The target is dynein light chain roadblock from Aphidinae: MDIVQHEFEETLKRIQSQKDVFGVIVVKNNGDIITSTLDNRSSVSHAERIMKLADNAKSCVRNLDPSNELIVLRMGTKKREVLVKPGKDFIMIVLRKQNFKSLMRSIIANS

The starting nanobody, numbered sequentially along its chain, is: DVQLVESGGGLVQPGGSLRLSCVASGFLLELYLVGWVRQAPGKGLEWVSDINAQGDTNYADSVKGRFAISRDNAKNTLYLQMNRLKPEDTAVYYCARHSYSASSGGVATILIAGQGTQVTVSS

Predicted structure:
């Protein structure tokens, strides 16, 4: 068994088993979706849009400092948190429950 | 080494049933889009059914209500229960691991397939 394949699958299982994770998509840089916990249409929609965003974020980081690189892009939205982990051959997209909504409401209410 | 091995095909009369099995090695079935495609004599490949990592199942219209896909994660094995078989179900059935292309609107492609198992439905 390929050690890289085994480590990838163990990582994927660990992320998928977290209670606050409800979606995981792994997509190759050419747009091929390797695996997804979402339905086909949702997977395609997220991958297509998030890949473009990740490419722009990578470029931004490199243009500001060529010796630097993007390791993670994290988006907090009203309903969910989206984590994007770019890699050499893949991009991993993790959809999580929004944890900061109640905290942000508390911060805004007290300020 | 990645491998899919199908079994359970055979000769059966119309109205009969068969259960196909597919054992995977080198990867965990539960993490990928996997399913069944078939090829009737003189025809191209036809998608039959798939099951995704979340356990959602989909079926071709020609088999809905008659076929049921399932997966046993402990055995790393995919199944296709085929009921009320018809002569037009005669084909070589392949177990396959698919990928979707986000750039082509989600067209599925076969990444890995097994050797196939023959199902023949005739009186």
């Amino acid at each position: 068994m390929d050690i890289v394949q085994h480590e990838f699958e163990e990582t994927l299982k660990r992320i998928q088993s977290q209670k606050d994770v409800f979606g995981v998509i792994v997509v190759k840089n050419n747009g091929d979706i390797i695996t997804s916990t979402l339905d086909n249409r949702s997977s395609v929609s997220h991958a297509e849009r998030i890949m473009k965003l990740a490419d722009n974020a990578k470029s931004c980081v490199r243009n500001l400092d060529p010796s630097n690189e993007l390791i993670v892009l994290r988006m907090g939205t009203k309903k969910r948190e989206v984590l994007v982990k770019p890699g050499k051959d893949f991009i991993m997209i993790v959809l999580r429950k929004q944890n900061f909504k109640s905290l942000m409401r508390s911060i805004i209410a007290n300020s | 080494d990645v491998q899919l091995v199908e079994s359970g095909g055979g000769l059966v009369q119309p109205g009969g049933s068969l259960r196909l099995s597919c054992v995977a090695s080198g990867f965990l079935l539960e993490l990928y889009l996997v399913g069944w495609v078939r090829q009737a004599p003189g025809k191209g490949l036809e998608w039959v059914s798939d099951i995704n990592a979340q356990g959602d199942t989909n079926y071709a219209d020609s088999v809905k209500g008659r076929f049921a896909i399932s997966r046993d994660n402990a055995k790393n094995t995919l199944y296709l229960q085929m009921n009320r078989l018809k002569p037009e179900d005669t084909a070589v059935y392949y177990c396959a691991r698919h990928s979707y292309s986000a750039s082509s609107g989600g067209v599925a492609t076969i990444l890995i397939a097994g050797q196939g198992t023959q199902v023949t439905v005739s009186s």

All structures and binding outcomes here are computational predictions, not measurements.

Ala53→Val + Gln54→Arg greatly improves predicted binding over the starting nanobody and becomes the baseline. Binder Ala53 only grazes the target, whereas Val53 rests against target Ser36 and Thr37. Arg54 keeps the glutamine's contact with target Thr37 and extends to Leu38 and Asp39. The larger side chains probably cover this stretch more fully, although their contributions cannot be separated.

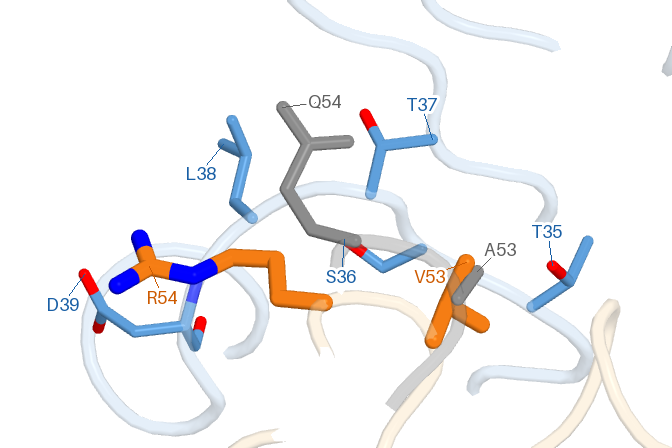
Ala53→Val + Gln54→Arg beside target Thr35 to Asp39, with old side chains gray, new ones orange and target residues blue. Only one of the repeated predictions is pictured each time, with dashes for its possible hydrogen bonds; the text goes by what most predictions agree on, which may be fewer bonds.

With Glu30→Asp + Arg54→Gly, the modelled interaction gets much weaker, and the baseline stands. Glycine gives up the arginine's packing along target Thr37 to Asp39, and the shorter Asp30 loses a marginal contact with target Lys13. Uncovering the target loop is a plausible cause, but either replacement may contribute.

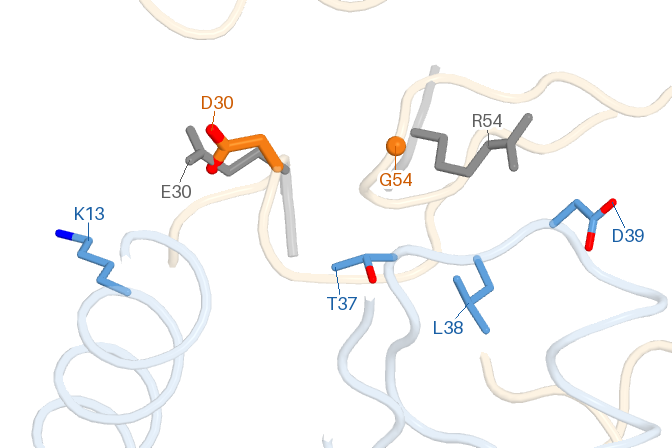
Arg54→Gly + Glu30→Asp with target Lys13, Thr37, Leu38 and Asp39.

Asn52→Ser + Ser99→Asp scores far below the baseline and is dropped. Binder Asn52 lies at the fringe of target Leu38 to Asn40, and binder Ser99 brushes target Asp32 and Ile33. The variant cannot be placed reliably, so repulsion between the new aspartate and target Asp32 is only a conjecture.

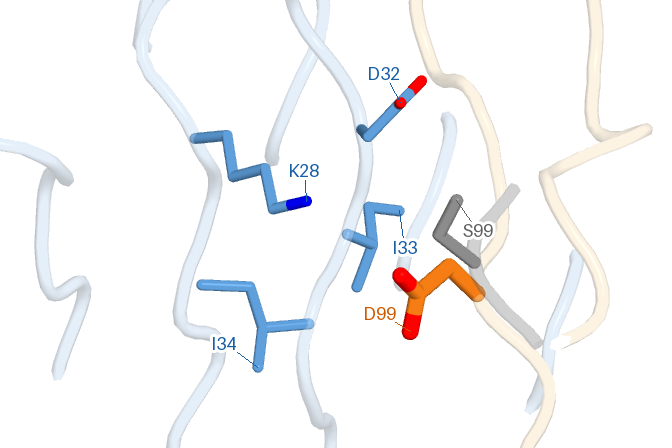
Ser99→Asp with target Lys28, Asp32, Ile33 and Ile34.

Tyr32→Lys + Leu111→Tyr is predicted to bind far more weakly and is not kept. In the baseline, binder Tyr32 hydrogen-bonds to target Gln5 and Glu9 and lies against Glu9 and Ile34, while binder Leu111 makes no lasting contact. Loss of the tyrosine is therefore the likelier cause, though the variant's binding geometry is uncertain.

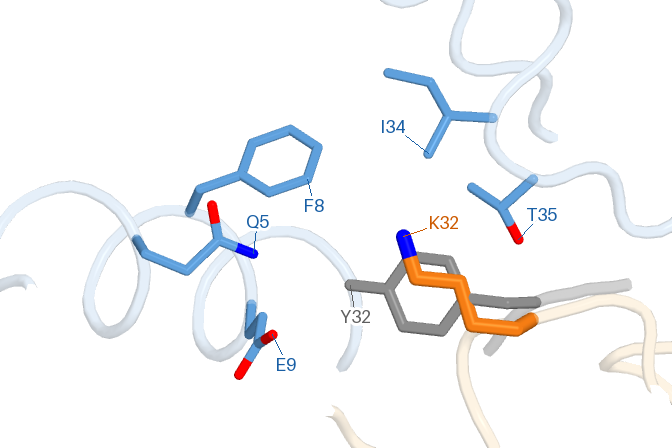
Tyr32→Lys with target Gln5, Phe8, Glu9, Ile34 and Thr35.

For Val53→Tyr + Tyr100→Val, predicted affinity decreases sharply, leaving the baseline in place. Binder Val100 keeps the backbone hydrogen bond to target Ile33 and contacts with Ile33 and Asn40, but falls short of Ser43 and Val44 on the target helix. Binder Tyr53 trades target Ser36 for Gln16. Reduced helix coverage and a poorly fitting ring at 53 could both matter.

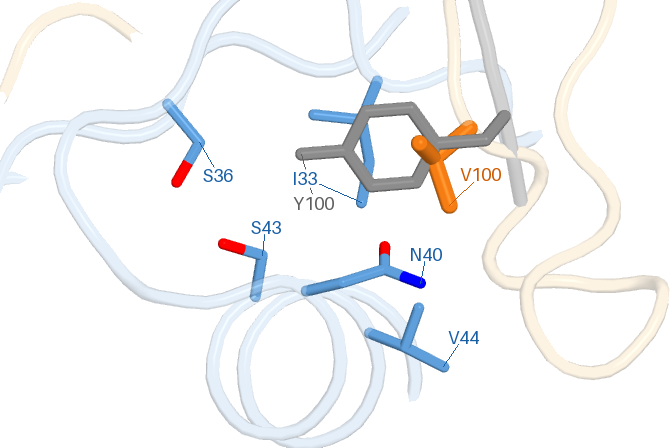
Tyr100→Val with target Ile33, Asn40, Ser43 and Val44.

Leu31→Arg + Asn58→Tyr greatly reduces predicted binding and is discarded. Binder Leu31 sits against target Glu9 and Lys13, with its backbone bonded to Thr35, whereas binder Asn58 only skims target Asn40. Arginine may be unwelcome beside the positively charged Lys13, but no dependable arrangement of this complex emerges to support the idea.

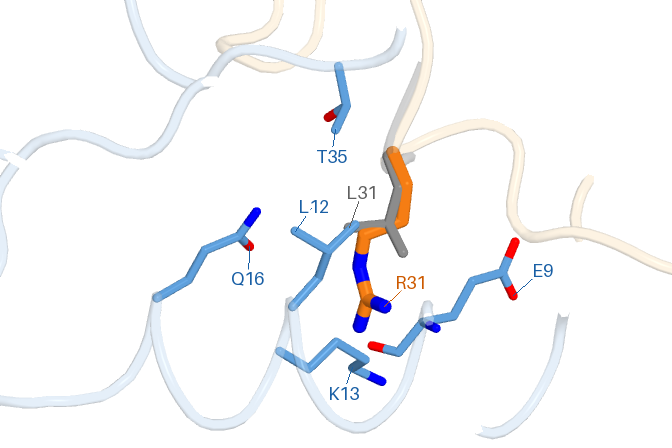
Leu31→Arg, overlaid on the baseline pose, with target Glu9, Leu12, Lys13, Gln16 and Thr35.

Asn52→Arg alone scores below the baseline, so asparagine stays. The arginine turns a glancing contact with target Asn40 into a hydrogen bond. However, binder Arg54 leaves target Leu38 and bonds to the backbone of Phe22, and binder Ala102 loses target Glu48. The long side chain may disturb the interface more than its new bond repays.

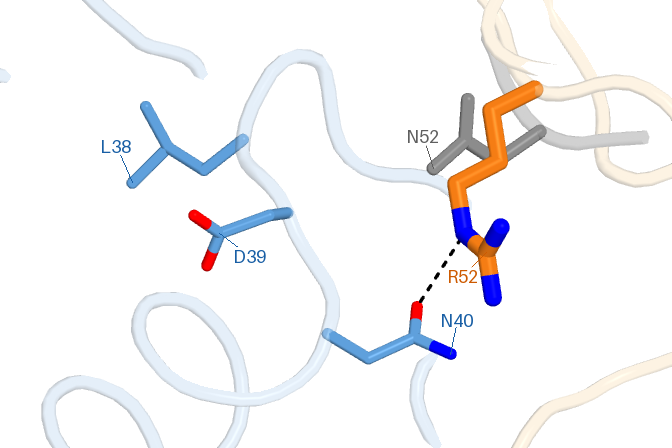
Asn52→Arg with target Leu38, Asp39 and Asn40.

Gly26→Arg + Val53→Leu makes the modelled interaction much weaker and is not carried forward. Binder position 26 remains peripheral, near target Gln5. Leu53 adds target Thr35 to the valine's contacts, but binder Tyr32, Tyr100 and Ala102 lose target Ile34, Ser43 and Glu48, respectively. Added bulk at either site may shift how the nanobody sits.

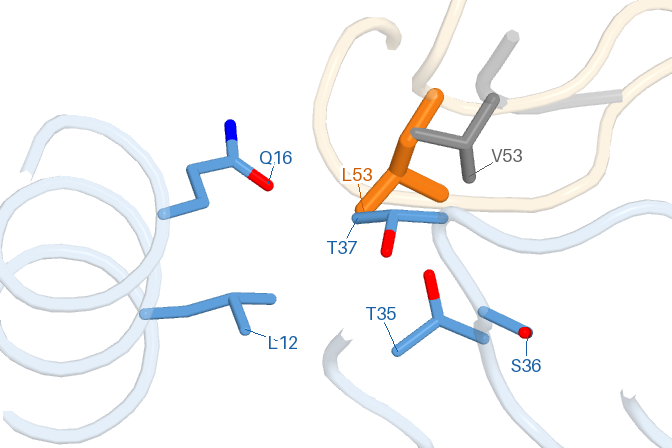
Val53→Leu with target Leu12, Gln16 and Thr35 to Thr37.

The design with Phe27→Gly + Leu31→Phe is predicted to bind more weakly and is set aside. Binder Phe31 keeps the leucine's contacts and adds target Leu12 and Gln16, while binder Tyr100 loses packing with target Ile33 and Ser43. Position 27 hardly meets the target in either form. The larger ring may displace other contacts, or glycine may loosen the binder loop.

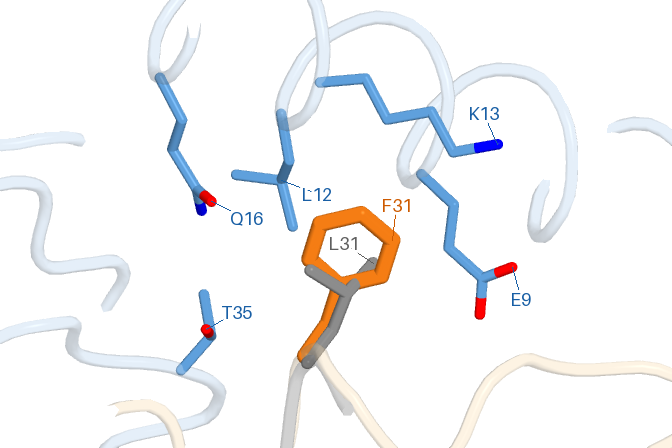
Leu31→Phe with target Glu9, Leu12, Lys13, Gln16 and Thr35.

Tyr32→Phe reduces predicted binding, and tyrosine is retained. Without the hydroxyl, the hydrogen bonds to target Gln5 and Glu9 disappear, and the ring exchanges target Ile34 for Phe8 while staying against Glu9. This single replacement suggests that the polar side chains of the target helix favor a hydrogen-bonding group on the ring.

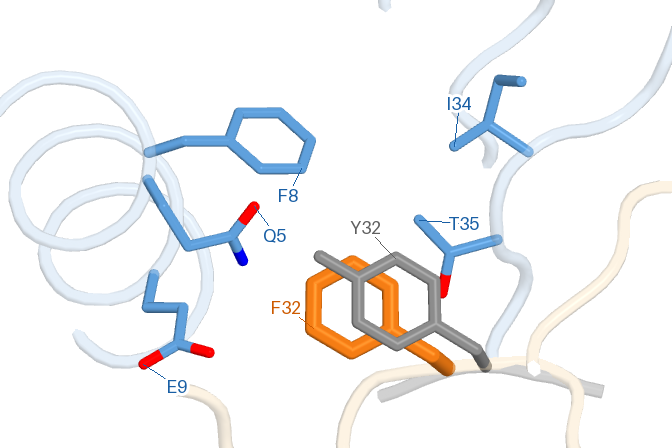
Tyr32→Phe with target Gln5, Phe8, Glu9, Ile34 and Thr35.

With Ala102→Leu, predicted affinity decreases and the baseline holds. Where alanine touches target Glu48, leucine also reaches Gly31, Val44 and Ala47 and makes a backbone hydrogen bond to Gly31. These gains do not explain the result. Binder Tyr100 does lose target Val44, so the leucine may compete with it for space.

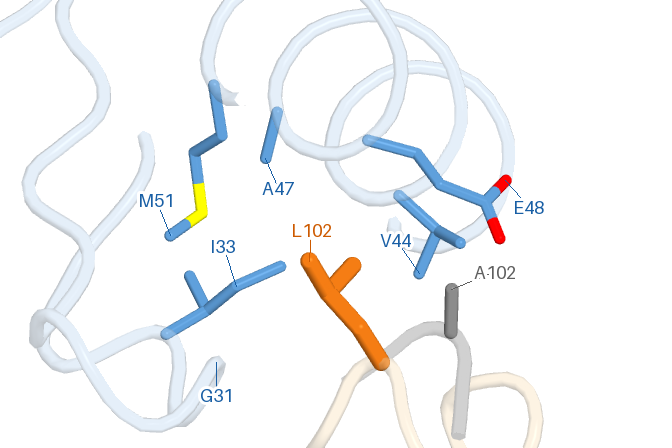
Ala102→Leu with target Gly31, Val44, Ala47 and Glu48.

Gly26→Ser + Ala108→Lys scores above the baseline and replaces it. Binder Ser26, like glycine, only brushes target Met1 and Gln5, and position 108 has no persistent contact before or after. Elsewhere, binder Glu30 gains a salt bridge to target Lys13, and binder Leu31 and Ala102 pick up target Leu12 and Ile33, respectively. The benefit appears indirect and cannot be assigned to either replacement.

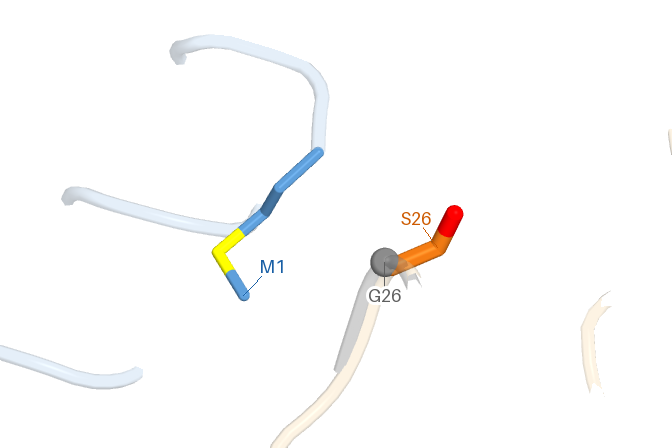
Gly26→Ser with target Met1.

Asn52→Tyr + Arg54→Tyr weakens the modelled interaction and is not adopted. In this baseline, binder Asn52 hydrogen-bonds to target Asn40, and binder Arg54 forms a salt bridge with target Asp39. The tyrosines lie against the same target residues but make neither bond, suggesting that aromatic packing is a poor substitute on this polar surface.

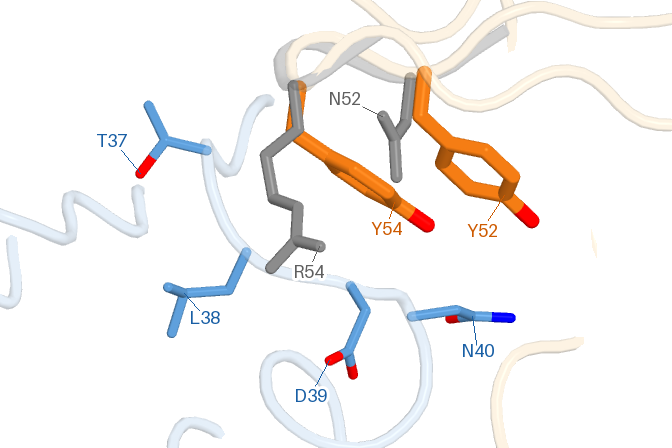
Arg54→Tyr + Asn52→Tyr with target Thr37 to Asn40.

Leu31→Asn + Tyr100→Thr scores far below the baseline, which is retained. The pair removes the leucine lying against target Glu9, Leu12 and Lys13, and the ring covering target Ile33, Asn40 and Val44. Small polar side chains probably cannot bury these patches as well, although the variant's position is too uncertain to assign contacts.

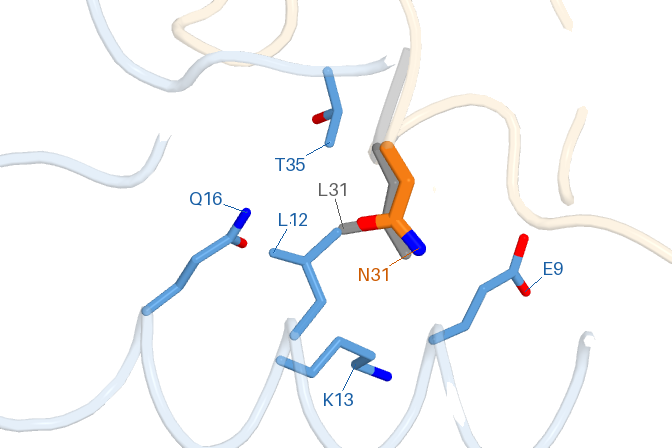
Leu31→Asn, overlaid on the baseline pose, with target Glu9, Leu12, Lys13, Gln16 and Thr35.

Ala102→Ile is predicted to bind more tightly and becomes the baseline. Isoleucine keeps the backbone hydrogen bond to target Gly31 and contacts with Ala47 and Glu48, and packs against Gly31 in place of Ile33. Binder Ser101 now meets target Asp32, and the backbone of binder Gly106 bonds to target Asn40, although the salt bridges of binder Glu30 and Arg54 are lost. Isoleucine branches nearer the backbone than leucine, which may let it fill the site and steady the loop without crowding binder Tyr100.

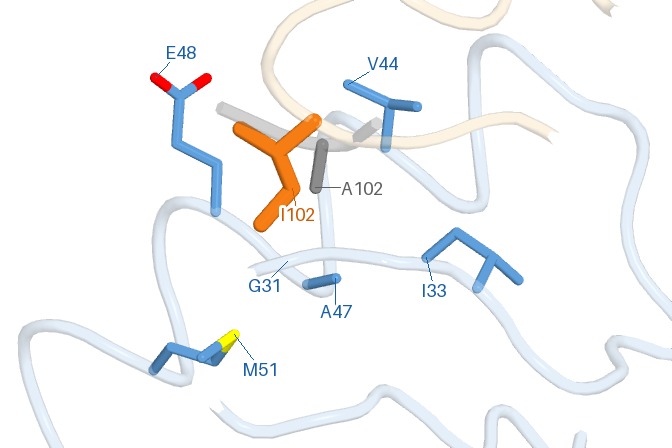
Ala102→Ile with target Gly31, Ile33, Ala47 and Glu48.

After Ile102→Gly, predicted affinity decreases steeply, so isoleucine stays. The backbone bond to target Gly31 survives, but packing against Gly31, Ala47 and Glu48 vanishes, as do the contacts just gained by binder Ser101 and Gly106. Glycine probably leaves the site empty and the loop more mobile.

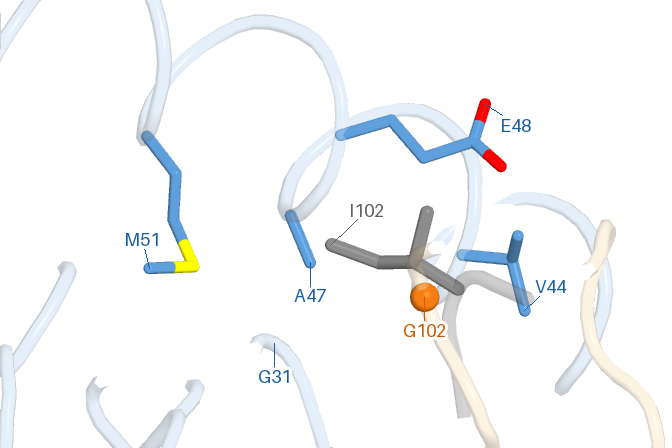
Ile102→Gly with target Gly31, Val44, Ala47, Glu48 and Met51.

With Leu33→Tyr + Gly105→Leu, predicted binding is greatly reduced, and neither replacement is kept. Binder position 33 still only grazes target Asn40, and position 105 loses its faint contact with target Val44. Despite new polar contacts elsewhere, binder Tyr32, Val53 and Tyr100 lose packing with target Glu9, Ser36 and Ile33, respectively. The bulkier residues may distort the binding loops.

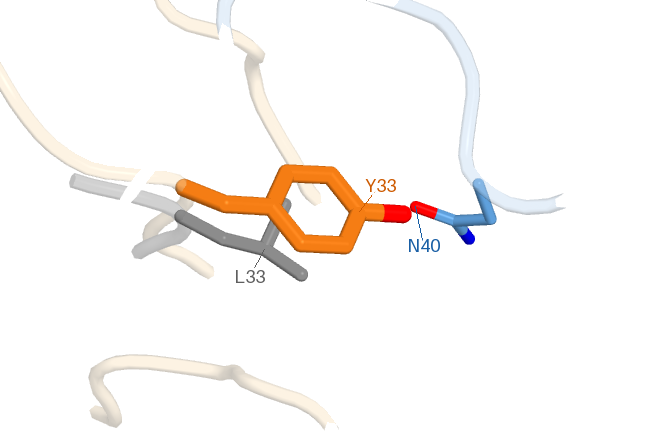
Binder Leu33→Tyr with target Asn40.

The best design overall carries Gly26→Ser + Ala53→Val + Gln54→Arg + Ala102→Ile + Ala108→Lys, scores far above the start and has a confidently predicted interface: DVQLVESGGGLVQPGGSLRLSCVASSFLLELYLVGWVRQAPGKGLEWVSDINVRGDTNYADSVKGRFAISRDNAKNTLYLQMNRLKPEDTAVYYCARHSYSISSGGVKTILIAGQGTQVTVSS

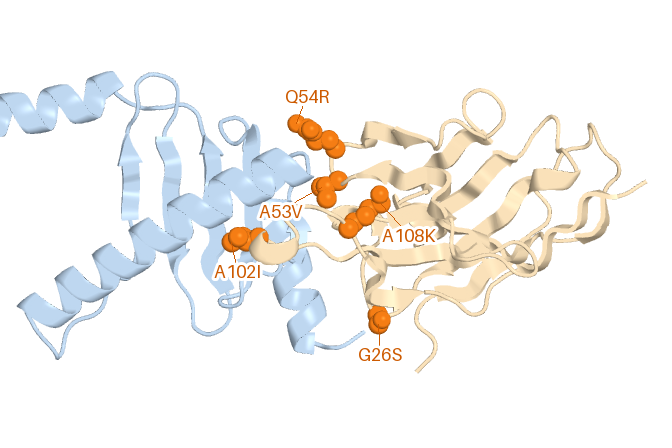
The final complex, with the target pale blue, the binder pale orange and side chains that differ from the start as orange spheres.

The predictions favor a binder that combines backbone hydrogen bonds to target Gly31, Ile33 and Thr35 with well-fitted side chains on the flanking helices. On one side, binder Leu28 meets target Glu9, binder Leu31 gives aliphatic cover to target Glu9, Leu12 and Lys13, and binder Tyr32 offers a hydroxyl to target Gln5 and Glu9. On the other, the ring of binder Tyr100 spans target Ile33, Asn40, Ser43 and Val44, while position 102 prefers β-branched isoleucine to alanine, leucine or glycine. Around target Ser36 to Asn40, the favored binder residues are a small polar Asn52, a compact Val53 and a long Arg54, although the evidence for 31, 53, 54 and 100 comes only from paired replacements.

The predictions argue against removing the hydroxyl at binder position 32 or the side chain at 102, and against arginine at 52. Less directly, they disfavor polar residues at 31, small ones at 54 or 100, anything larger than valine at 53, and added bulk at 33 and 105. Extra contacts at one position tend not to improve predicted binding when they disturb packing elsewhere.